The target was the N-terminal domain of a glutathione S-transferase from Gammaproteobacteria.

Target sequence: MATSPQNPAVVTRDDQEQEQVDRETDNLALYYYDTCPFCIRVLRTIERLRLKIELRDIRRVPAYREQLLQGGGSSTVPCLLIQKDDGSLDWLYESDAIMGYLEDRFA

Starting nanobody (VHH), numbered sequentially along the chain: EVQLVESGGGLVQPGGSLRLSCAASGFTFSIDFMGWFRQAPGQEREFVALIDLIEDYADYEDSAKGRFTISRDNAKNTVYLQMNSLKPEDTGVYFCAAVTGKGGSRDNFDYWGQGTQVTVSS

The two are predicted to dock like this:
Amino acid sequence: MATSPQNPAVVTRDDQEQEQVDRETDNLALYYYDTCPFCIRVLRTIERLRLKIELRDIRRVPAYREQLLQGGGSSTVPCLLIQKDDGSLDWLYESDAIMGYLEDRFA
Amino acid sequence: EVQLVESGGGLVQPGGSLRLSCAASGFTFSIDFMGWFRQAPGQEREFVALIDLIEDYADYEDSAKGRFTISRDNAKNTVYLQMNSLKPEDTGVYFCAAVTGKGGSRDNFDYWGQGTQVTVSS
């Protein structure tokens, strides 16, 4: 068995529900790097919620770090970029806040 | 007040094993992550492994996968790094590090030990 009984359950959805969720995440992007401890928590939440969110690795792609710094005001990760319906951008810092937002919206 | 103390380093031949320990003391708040980094002479400190003490999972840098295992003993407030199939490239000072649980804006470990030397040489 690849998983233990104590791991949190991956969310299950029918195909139509999952297709809608995948459209609703089009407005999201996550700034991170792959060994950042709090980024890893957010990534595990994304996986558990079965979300398709664009990932922007700030250590592999220097332009992403510049976007994060100039747009959000800090190069700290994780940060979730949220494009609102009016075209404005919300830069959500703090892993707990990001995970709460994702749980509230998609759990 | 807060301390991380590494032990278990030493000299070992290629293919050998070592078990590093990191004992945490003086924390009056929860520790979210503990991890291991290593630094060879003239090089930057590099990530080796971490364990999430809240969500109970471990992650490893690529060359450590399958050879190293990070684990914990909560009763002793200690994490371990079991290093098997050691290679000369694993030589360096190994540092224990910890992160306490506030704010996702942190992307670095806040607390560091003094380091323990690991030398893999024939």
């Amino acid at each position: 068995m690849a998983t233990s009984p104590q791991n949190p359950a991956v969310v299950t959805r029918d195909d139509q529900e999952q297709e809608q969720v995948d459209r609703e995440t089009d407005n999201l992007a996550l700034y991170y790097y792959d060994t950042c401890p709090f980024c890893i928590r957010v990534l595990r939440t994304i996986e558990r919620l079965r979300l398709k969110i664009e990932l922007r690795d700030i250590r592999r792609v220097p332009a992403y770090r510049e976007q994060l710094l100039q747009g959000g005001g800090s190069s700290t990760v994780p940060c979730l970029l949220i494009q609102k319906d009016d075209g404005s951008l919300d830069w959500l810092y703090e892993s707990d806040a990001i995970m709460g937002y994702l749980e509230d919206r998609f759990a | 007040e807060v301390q991380l103390v590494e032990s278990g380093g030493g000299l070992v031949q290629p293919g050998g094993s070592l078990r590093l320990s990191c004992a945490a003391s003086g924390f009056t708040f929860s520790i979210d992550f503990m991890g291991w980094f290593r630094q060879a002479p003239g090089q930057e400190r590099e990530f080796v492994a971490l364990i999430d003490l809240i969500e109970d999972y471990a992650d490893y840098e690529d060359s450590a996968k399958g050879r190293f295992t990070i684990s914990r003993d909560n009763a002793k407030n200690t994490v371990y790094l079991q290093m098997n199939s050691l290679k000369p490239e694993d030589t360096g000072v190994y540092f224990c590090a910890a992160v306490t649980g506030k704010g996702g804006s942190r992307d670095n470990f806040d607390y560091w030990g003094q380091g323990t030397q690991v030398t893999v040489s024939s």

All structures and outcomes described here were computed, and none was measured.

## Trial 1: S105D

With S105D, the binder was predicted to hold the target more firmly. Ser105, in CDR3, had only grazed the target's Thr76, Val77 and Glu94. In a shifted pose, aspartate settled against target residues Phe38, Glu94 and Ser95, hydrogen-bonding to the side chain and backbone of Ser95 and, through its own backbone, to Glu94. These bonds probably outweighed the nearby negative charge of Glu94 and the loss of binder Val99's contact with Phe38. This design became the reference, the best so far and the basis for the next swap.

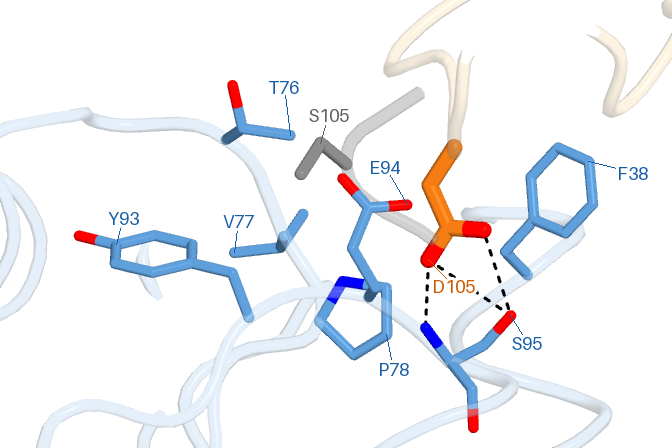
S105D, with the old side chain in gray, the new one in orange and target residues, including Phe38, Glu94 and Ser95, in blue. Only one of the repeated predictions is pictured each time, with dashes for its possible hydrogen bonds; the description keeps to bonds found in a majority of the models.

## Trial 2: R106I

On a computed assessment, R106I seemed to hurt binding. Arg106 in CDR3 had brushed the target's Phe38, whereas isoleucine lay against target Tyr33 and Arg59. The pose moved, and binder Asp105 lost its contact with Phe38 and its backbone hydrogen bond to target Glu94. The new packing may not have repaid the disturbance next door, and Arg106 was kept.

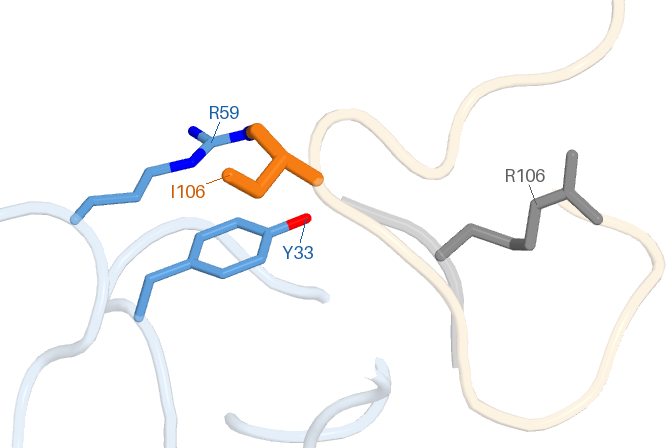
R106I near target Tyr33 and Arg59, with the old binder laid onto the new pose.

## Trial 3: D52W

Put simply, D52W made the modelled binder stick far less tightly. Asp52 in CDR2 had formed a salt bridge with Arg41 on a target helix. Tryptophan instead rested on target Ile40, Arg41 and Arg44, in an altered pose that took binder Asp32 and Phe33 off target Phe38. A broad aromatic surface was apparently a poor substitute for a compact, complementary charge. The reference was unchanged.

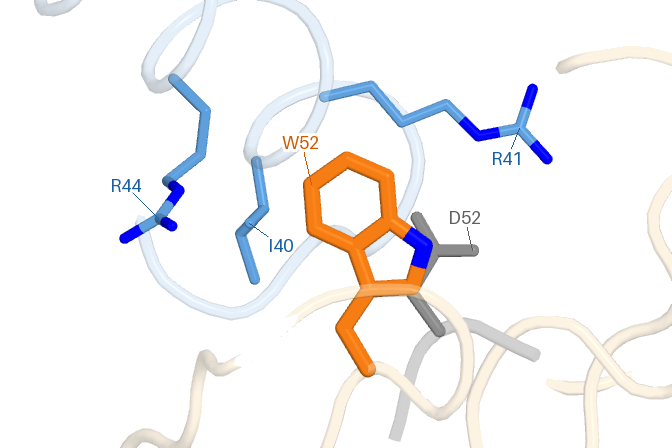
D52W beside target Ile40, Arg41 and Arg44.

## Trial 4: D105L

With D105L, the binder's predicted hold on the target was much weaker. Leucine made no lasting target contact, so the hydrogen bonds from this CDR3 position to target Glu94 and Ser95 vanished. The binder shifted, bringing its Ile51, Asp56 and Ala58 against target Pro5. Since leucine is close to aspartate in size, the result suggested that polarity mattered here. Asp105 stayed.

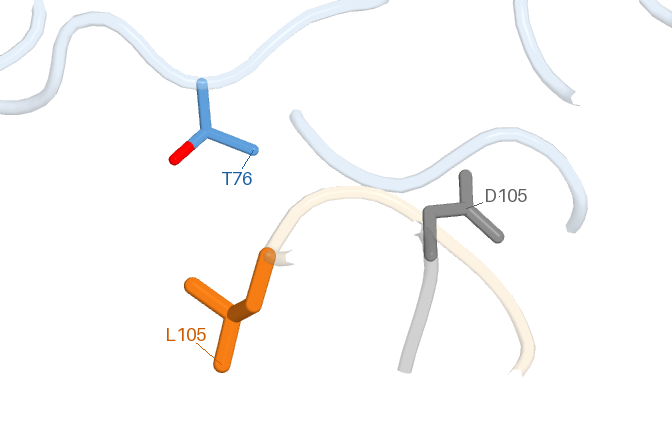
D105L near target Thr76, with the old binder superimposed on the new pose.

## Trial 5: I54Q

In the calculation, I54Q appeared to weaken binding. Ile54 in CDR2 had leaned on the target's Arg41, but glutamine hardly reached it, and the pose changed. Arginine has a hydrocarbon stem beneath its charged tip, which a nonpolar neighbor may cover better than an amide does. The reference kept Ile54.

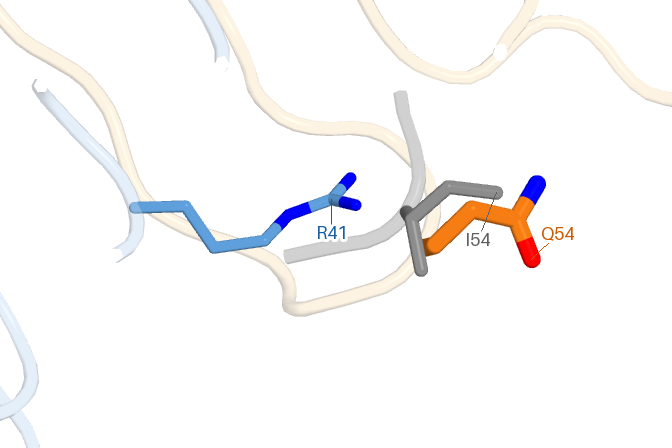
I54Q beside target Arg41.

## Trial 6: D52Y

In short, D52Y was predicted to make the binder stick much less tightly. The variant could not be placed reliably on the target, so its contacts were unknown. Like tryptophan, tyrosine added bulk to CDR2 and removed the charge that had paired with target Arg41, and either change could have been responsible. The swap was discarded.

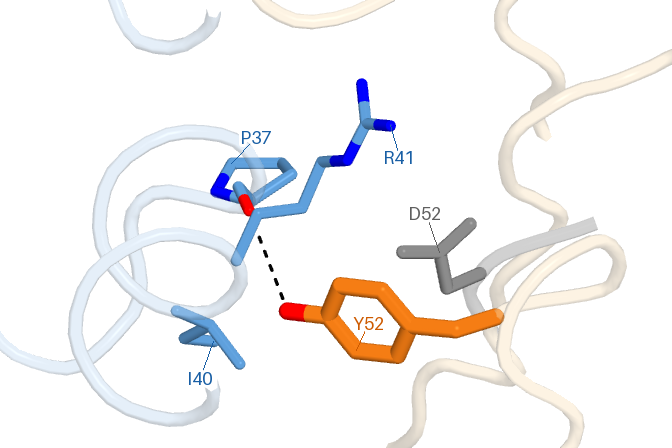
D52Y with target Pro37, Ile40 and Arg41.

## Trial 7: G101M

With G101M, the modelled binder held the target less firmly. Gly101 in CDR3 had made only glancing contact with target Phe38, while methionine packed against the ring. The contacts did not explain the loss, although glycine permits backbone shapes that other residues resist, and the loop may have needed one. Gly101 was retained.

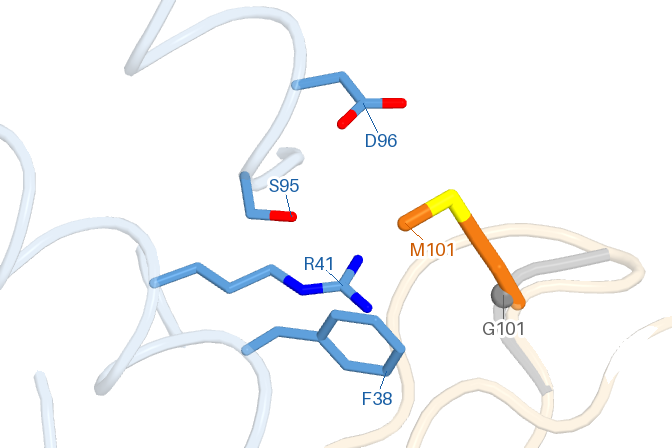
G101M among target Phe38, Arg41, Ser95 and Asp96.

## Trial 8: Y57Q

Judged by prediction, Y57Q seemed to impair binding. The ring of Tyr57 in CDR2 had covered Ile40 and Arg44 on the target helix. Glutamine kept the Arg44 contact and hydrogen-bonded to target Asn7, but left Ile40. The shifted pose also gave binder Asp59 a salt bridge to Arg44. These polar gains were apparently worth less than the aromatic packing, and the reference stood.

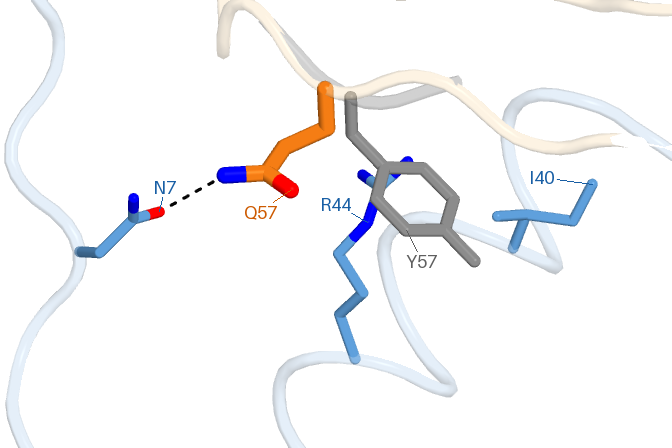
Y57Q with target Asn7, Ile40 and Arg44.

## Trial 9: L50P

Simply stated, L50P left the binder far less tightly attached in the prediction. Leu50 in CDR2 had made a nonpolar contact with target Ile40, and no dependable arrangement emerged for the variant. Proline restricts the backbone and lacks an amide hydrogen, so it may have distorted the strand leading into the loop. Leu50 remained.

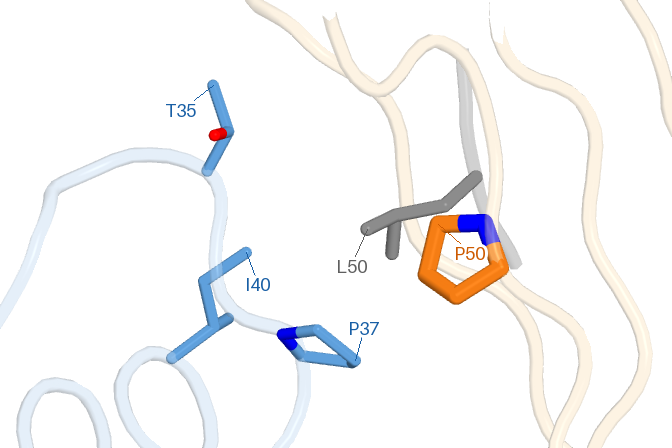
L50P with target Thr35, Pro37 and Ile40.

## Trial 10: F33N

With F33N, the binder was expected to hold the target far less firmly. Phe33 in CDR1 had nestled among the target's Pro37, Phe38 and Arg41. The variant's position was too uncertain to interpret, but a small polar amide was unlikely to replace a phenyl ring against this largely nonpolar surface. The swap was not carried forward.

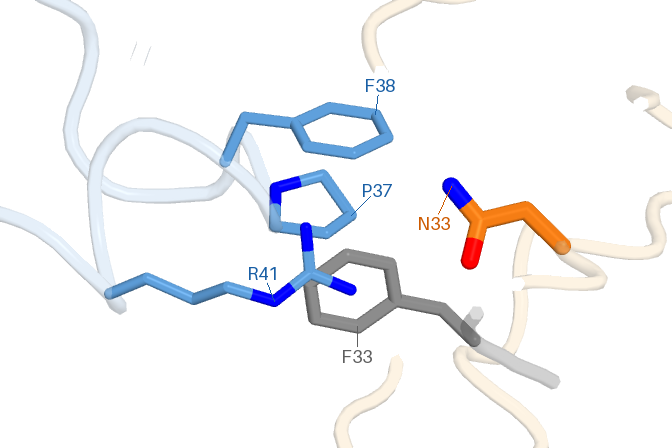
F33N with target Pro37, Phe38 and Arg41.

## Trial 11: E55Q

As computed, E55Q seemed roughly neutral for binding. Glu55 in CDR2 had lain along target Arg41 and formed a salt bridge with target Arg44. Glutamine preserved only the packing, while a shift brought binder Ile51, Asp56 and Ala58 onto target Pro5. Either the bridge contributed little or the new contacts offset its loss. The reference kept Glu55.

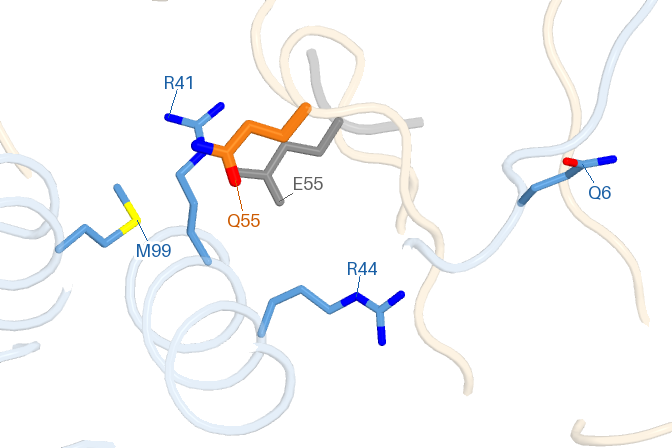
E55Q with target Gln6, Arg41, Arg44 and Met99.

## Trial 12: N108G

Put simply, N108G made the modelled binder stick more tightly. Asn108 in CDR3 had skimmed target Tyr33 and Arg59, whereas glycine hydrogen-bonded to Tyr33 through its backbone. Removing the side chain plausibly let the main chain turn toward this target loop. The pose shifted, adding the contacts with target Pro5, while binder Asp32 lost packing and binder Glu55 lost its bridge to target Arg44. The design carrying S105D+N108G became the reference.

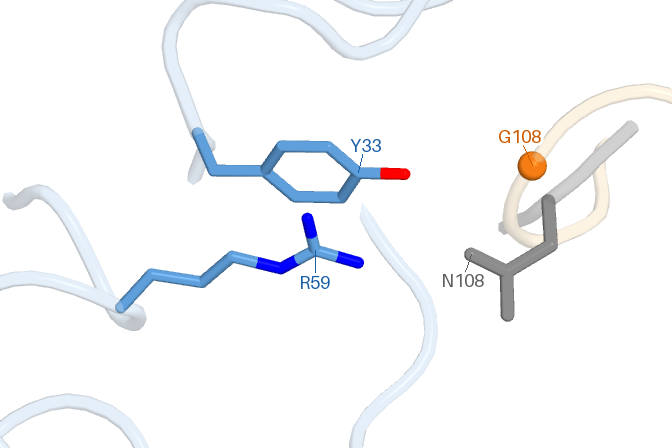
N108G beside target Tyr33 and Arg59.

## Trial 13: D32K

With D32K, the binder was predicted to grip the target less firmly. Asp32 in CDR1 had formed a salt bridge with target Arg41. Lysine reached target Phe38 but placed a positive charge near that arginine, making repulsion a likely cause. Binder Arg106 and Asp107 also lost their packing against target Phe38 and Tyr33, respectively. Asp32 was kept.

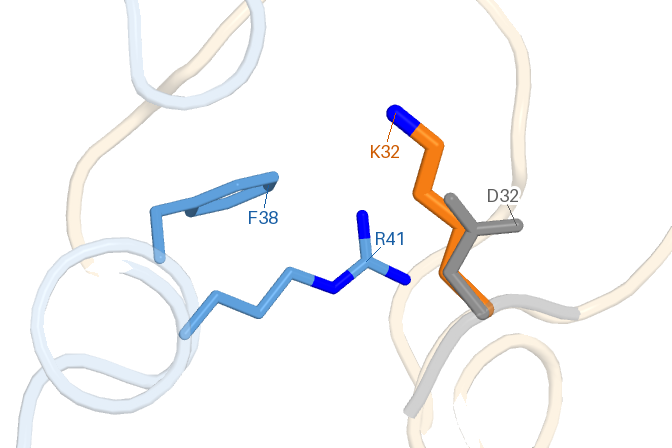
D32K beside target Phe38 and Arg41.

## Trial 14: D59T

On a computed assessment, D59T seemed to help binding. Both residues at this CDR2 position touched target Ile40, but threonine, uncharged and bearing a methyl group, may have suited that nonpolar partner better. Elsewhere in the binder, Glu55 replaced Asp32 in a salt bridge with target Arg41, Leu50 left Ile40, and Ile51 left target Pro5, so the cause may not have been purely local. The swap joined the reference.

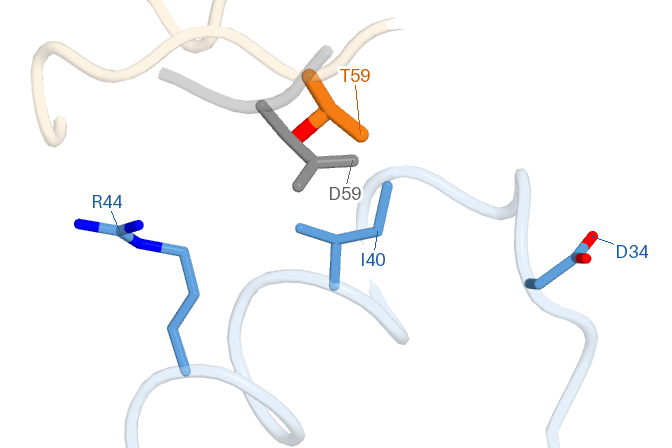
D59T with target Asp34, Ile40 and Arg44.

## Trial 15: D56L

In short, D56L left the binder predicted to stick about as tightly as before. Neither aspartate nor leucine at this CDR2 position kept a consistent contact with the target, which probably explained why so large a change in chemistry mattered so little. The reference retained Asp56.

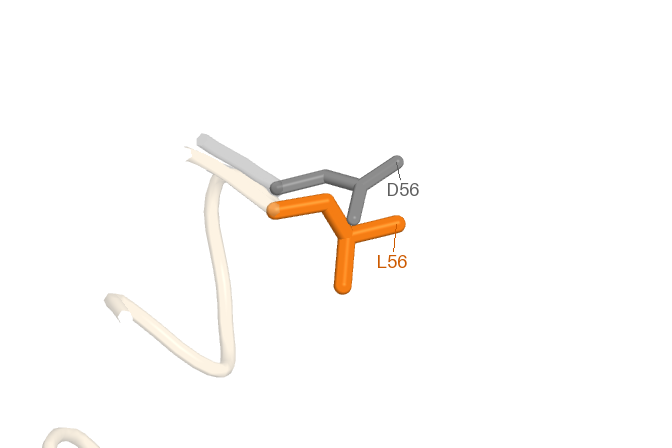
D56L, with no target residue close enough to be drawn.

## Trial 16: D52T

With D52T, the modelled binder held the target far less firmly. Threonine gave up the CDR2 salt bridge to target Arg41 and scarcely met target Ile40. As the pose moved, binder Glu55 also lost its packing and salt bridge with Arg41. Because threonine is small, bulk alone could not explain the results at position 52, and the missing negative charge was the likeliest common cause. Asp52 stayed.

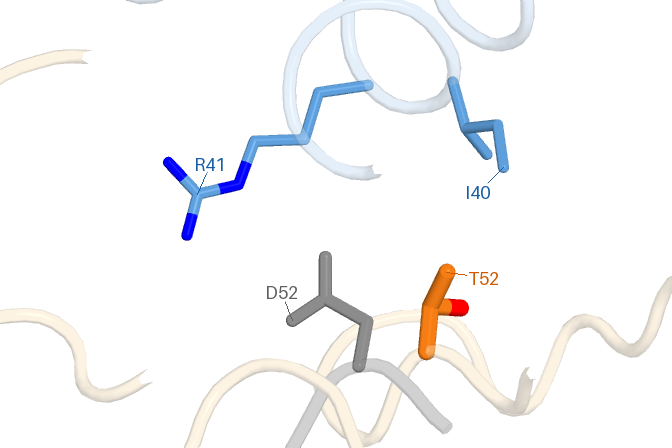
D52T beside target Ile40 and Arg41.

## Trial 17: R106L

In the calculation, R106L appeared to hurt binding. In this reference, Arg106 of CDR3 rested against target Phe38, which leucine only grazed. A salt bridge to target Arg41 also passed from binder Glu55 back to Asp32. Together with the isoleucine result, this suggested that branched nonpolar side chains lacked the reach or polarity useful here. The swap was set aside.

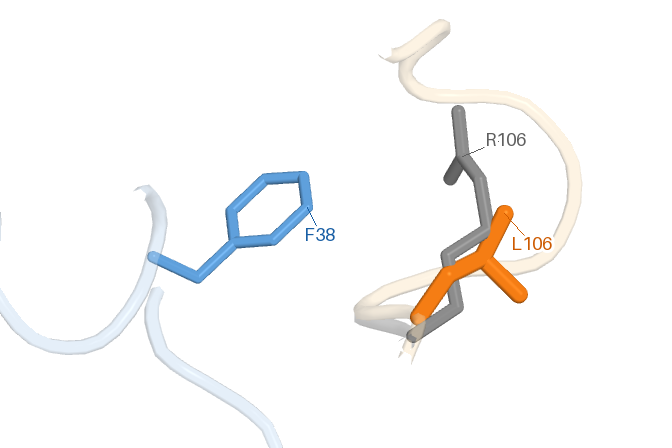
R106L beside target Phe38.

## The resulting design

The best design carried D59T+S105D+N108G. It was predicted to bind far better than the starting nanobody, and its interface was modelled with confidence.

Final sequence: EVQLVESGGGLVQPGGSLRLSCAASGFTFSIDFMGWFRQAPGQEREFVALIDLIEDYATYEDSAKGRFTISRDNAKNTVYLQMNSLKPEDTGVYFCAAVTGKGGDRDGFDYWGQGTQVTVSS

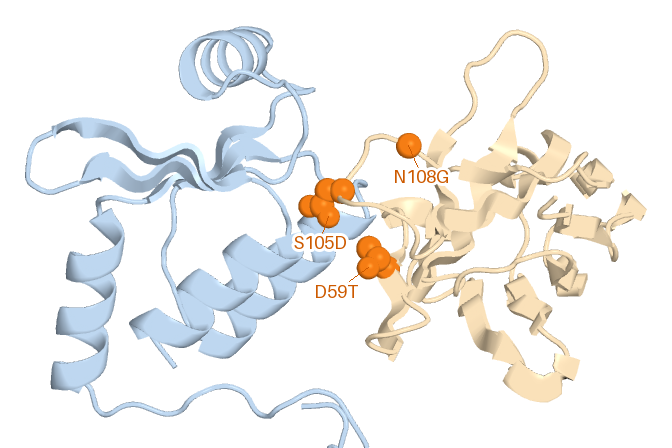
The final complex, with the target in pale blue, the binder in pale orange and the side chains that differ from the start as orange spheres.

Against the target helix bearing Pro37, Phe38, Ile40, Arg41 and Arg44, the predictions favored a small acidic residue amid aromatic and nonpolar packing. Binder Asp52 supplied the charge opposite Arg41, and every replacement tried was very costly. Around it, the preferred binder residues were aromatic at 33 and 57, aliphatic at 50 and 54, and threonine over aspartate at 59. Binder Phe47, Val99 and Phe109 also contacted target Thr35, Phe38 and Pro37, respectively, but were never varied.

In CDR3, the predictions favored aspartate at 105 for hydrogen bonds to target Glu94 and Ser95, arginine at 106, and glycine at 101 and 108. The untested binder Asp107 finished with a hydrogen bond to target Tyr33 and a salt bridge to target Arg59. In CDR2, positions 55 and 56 each tolerated the swap tried.

The predictions disfavored a positive charge at binder position 32, proline at 50, amides in place of the packing residues at 33, 54 and 57, and hydrophobic replacements at 52, 101, 105 and 106, even when those added packing. Contact with target Pro5 was a poor guide, since it appeared alongside gains, losses and no change alike.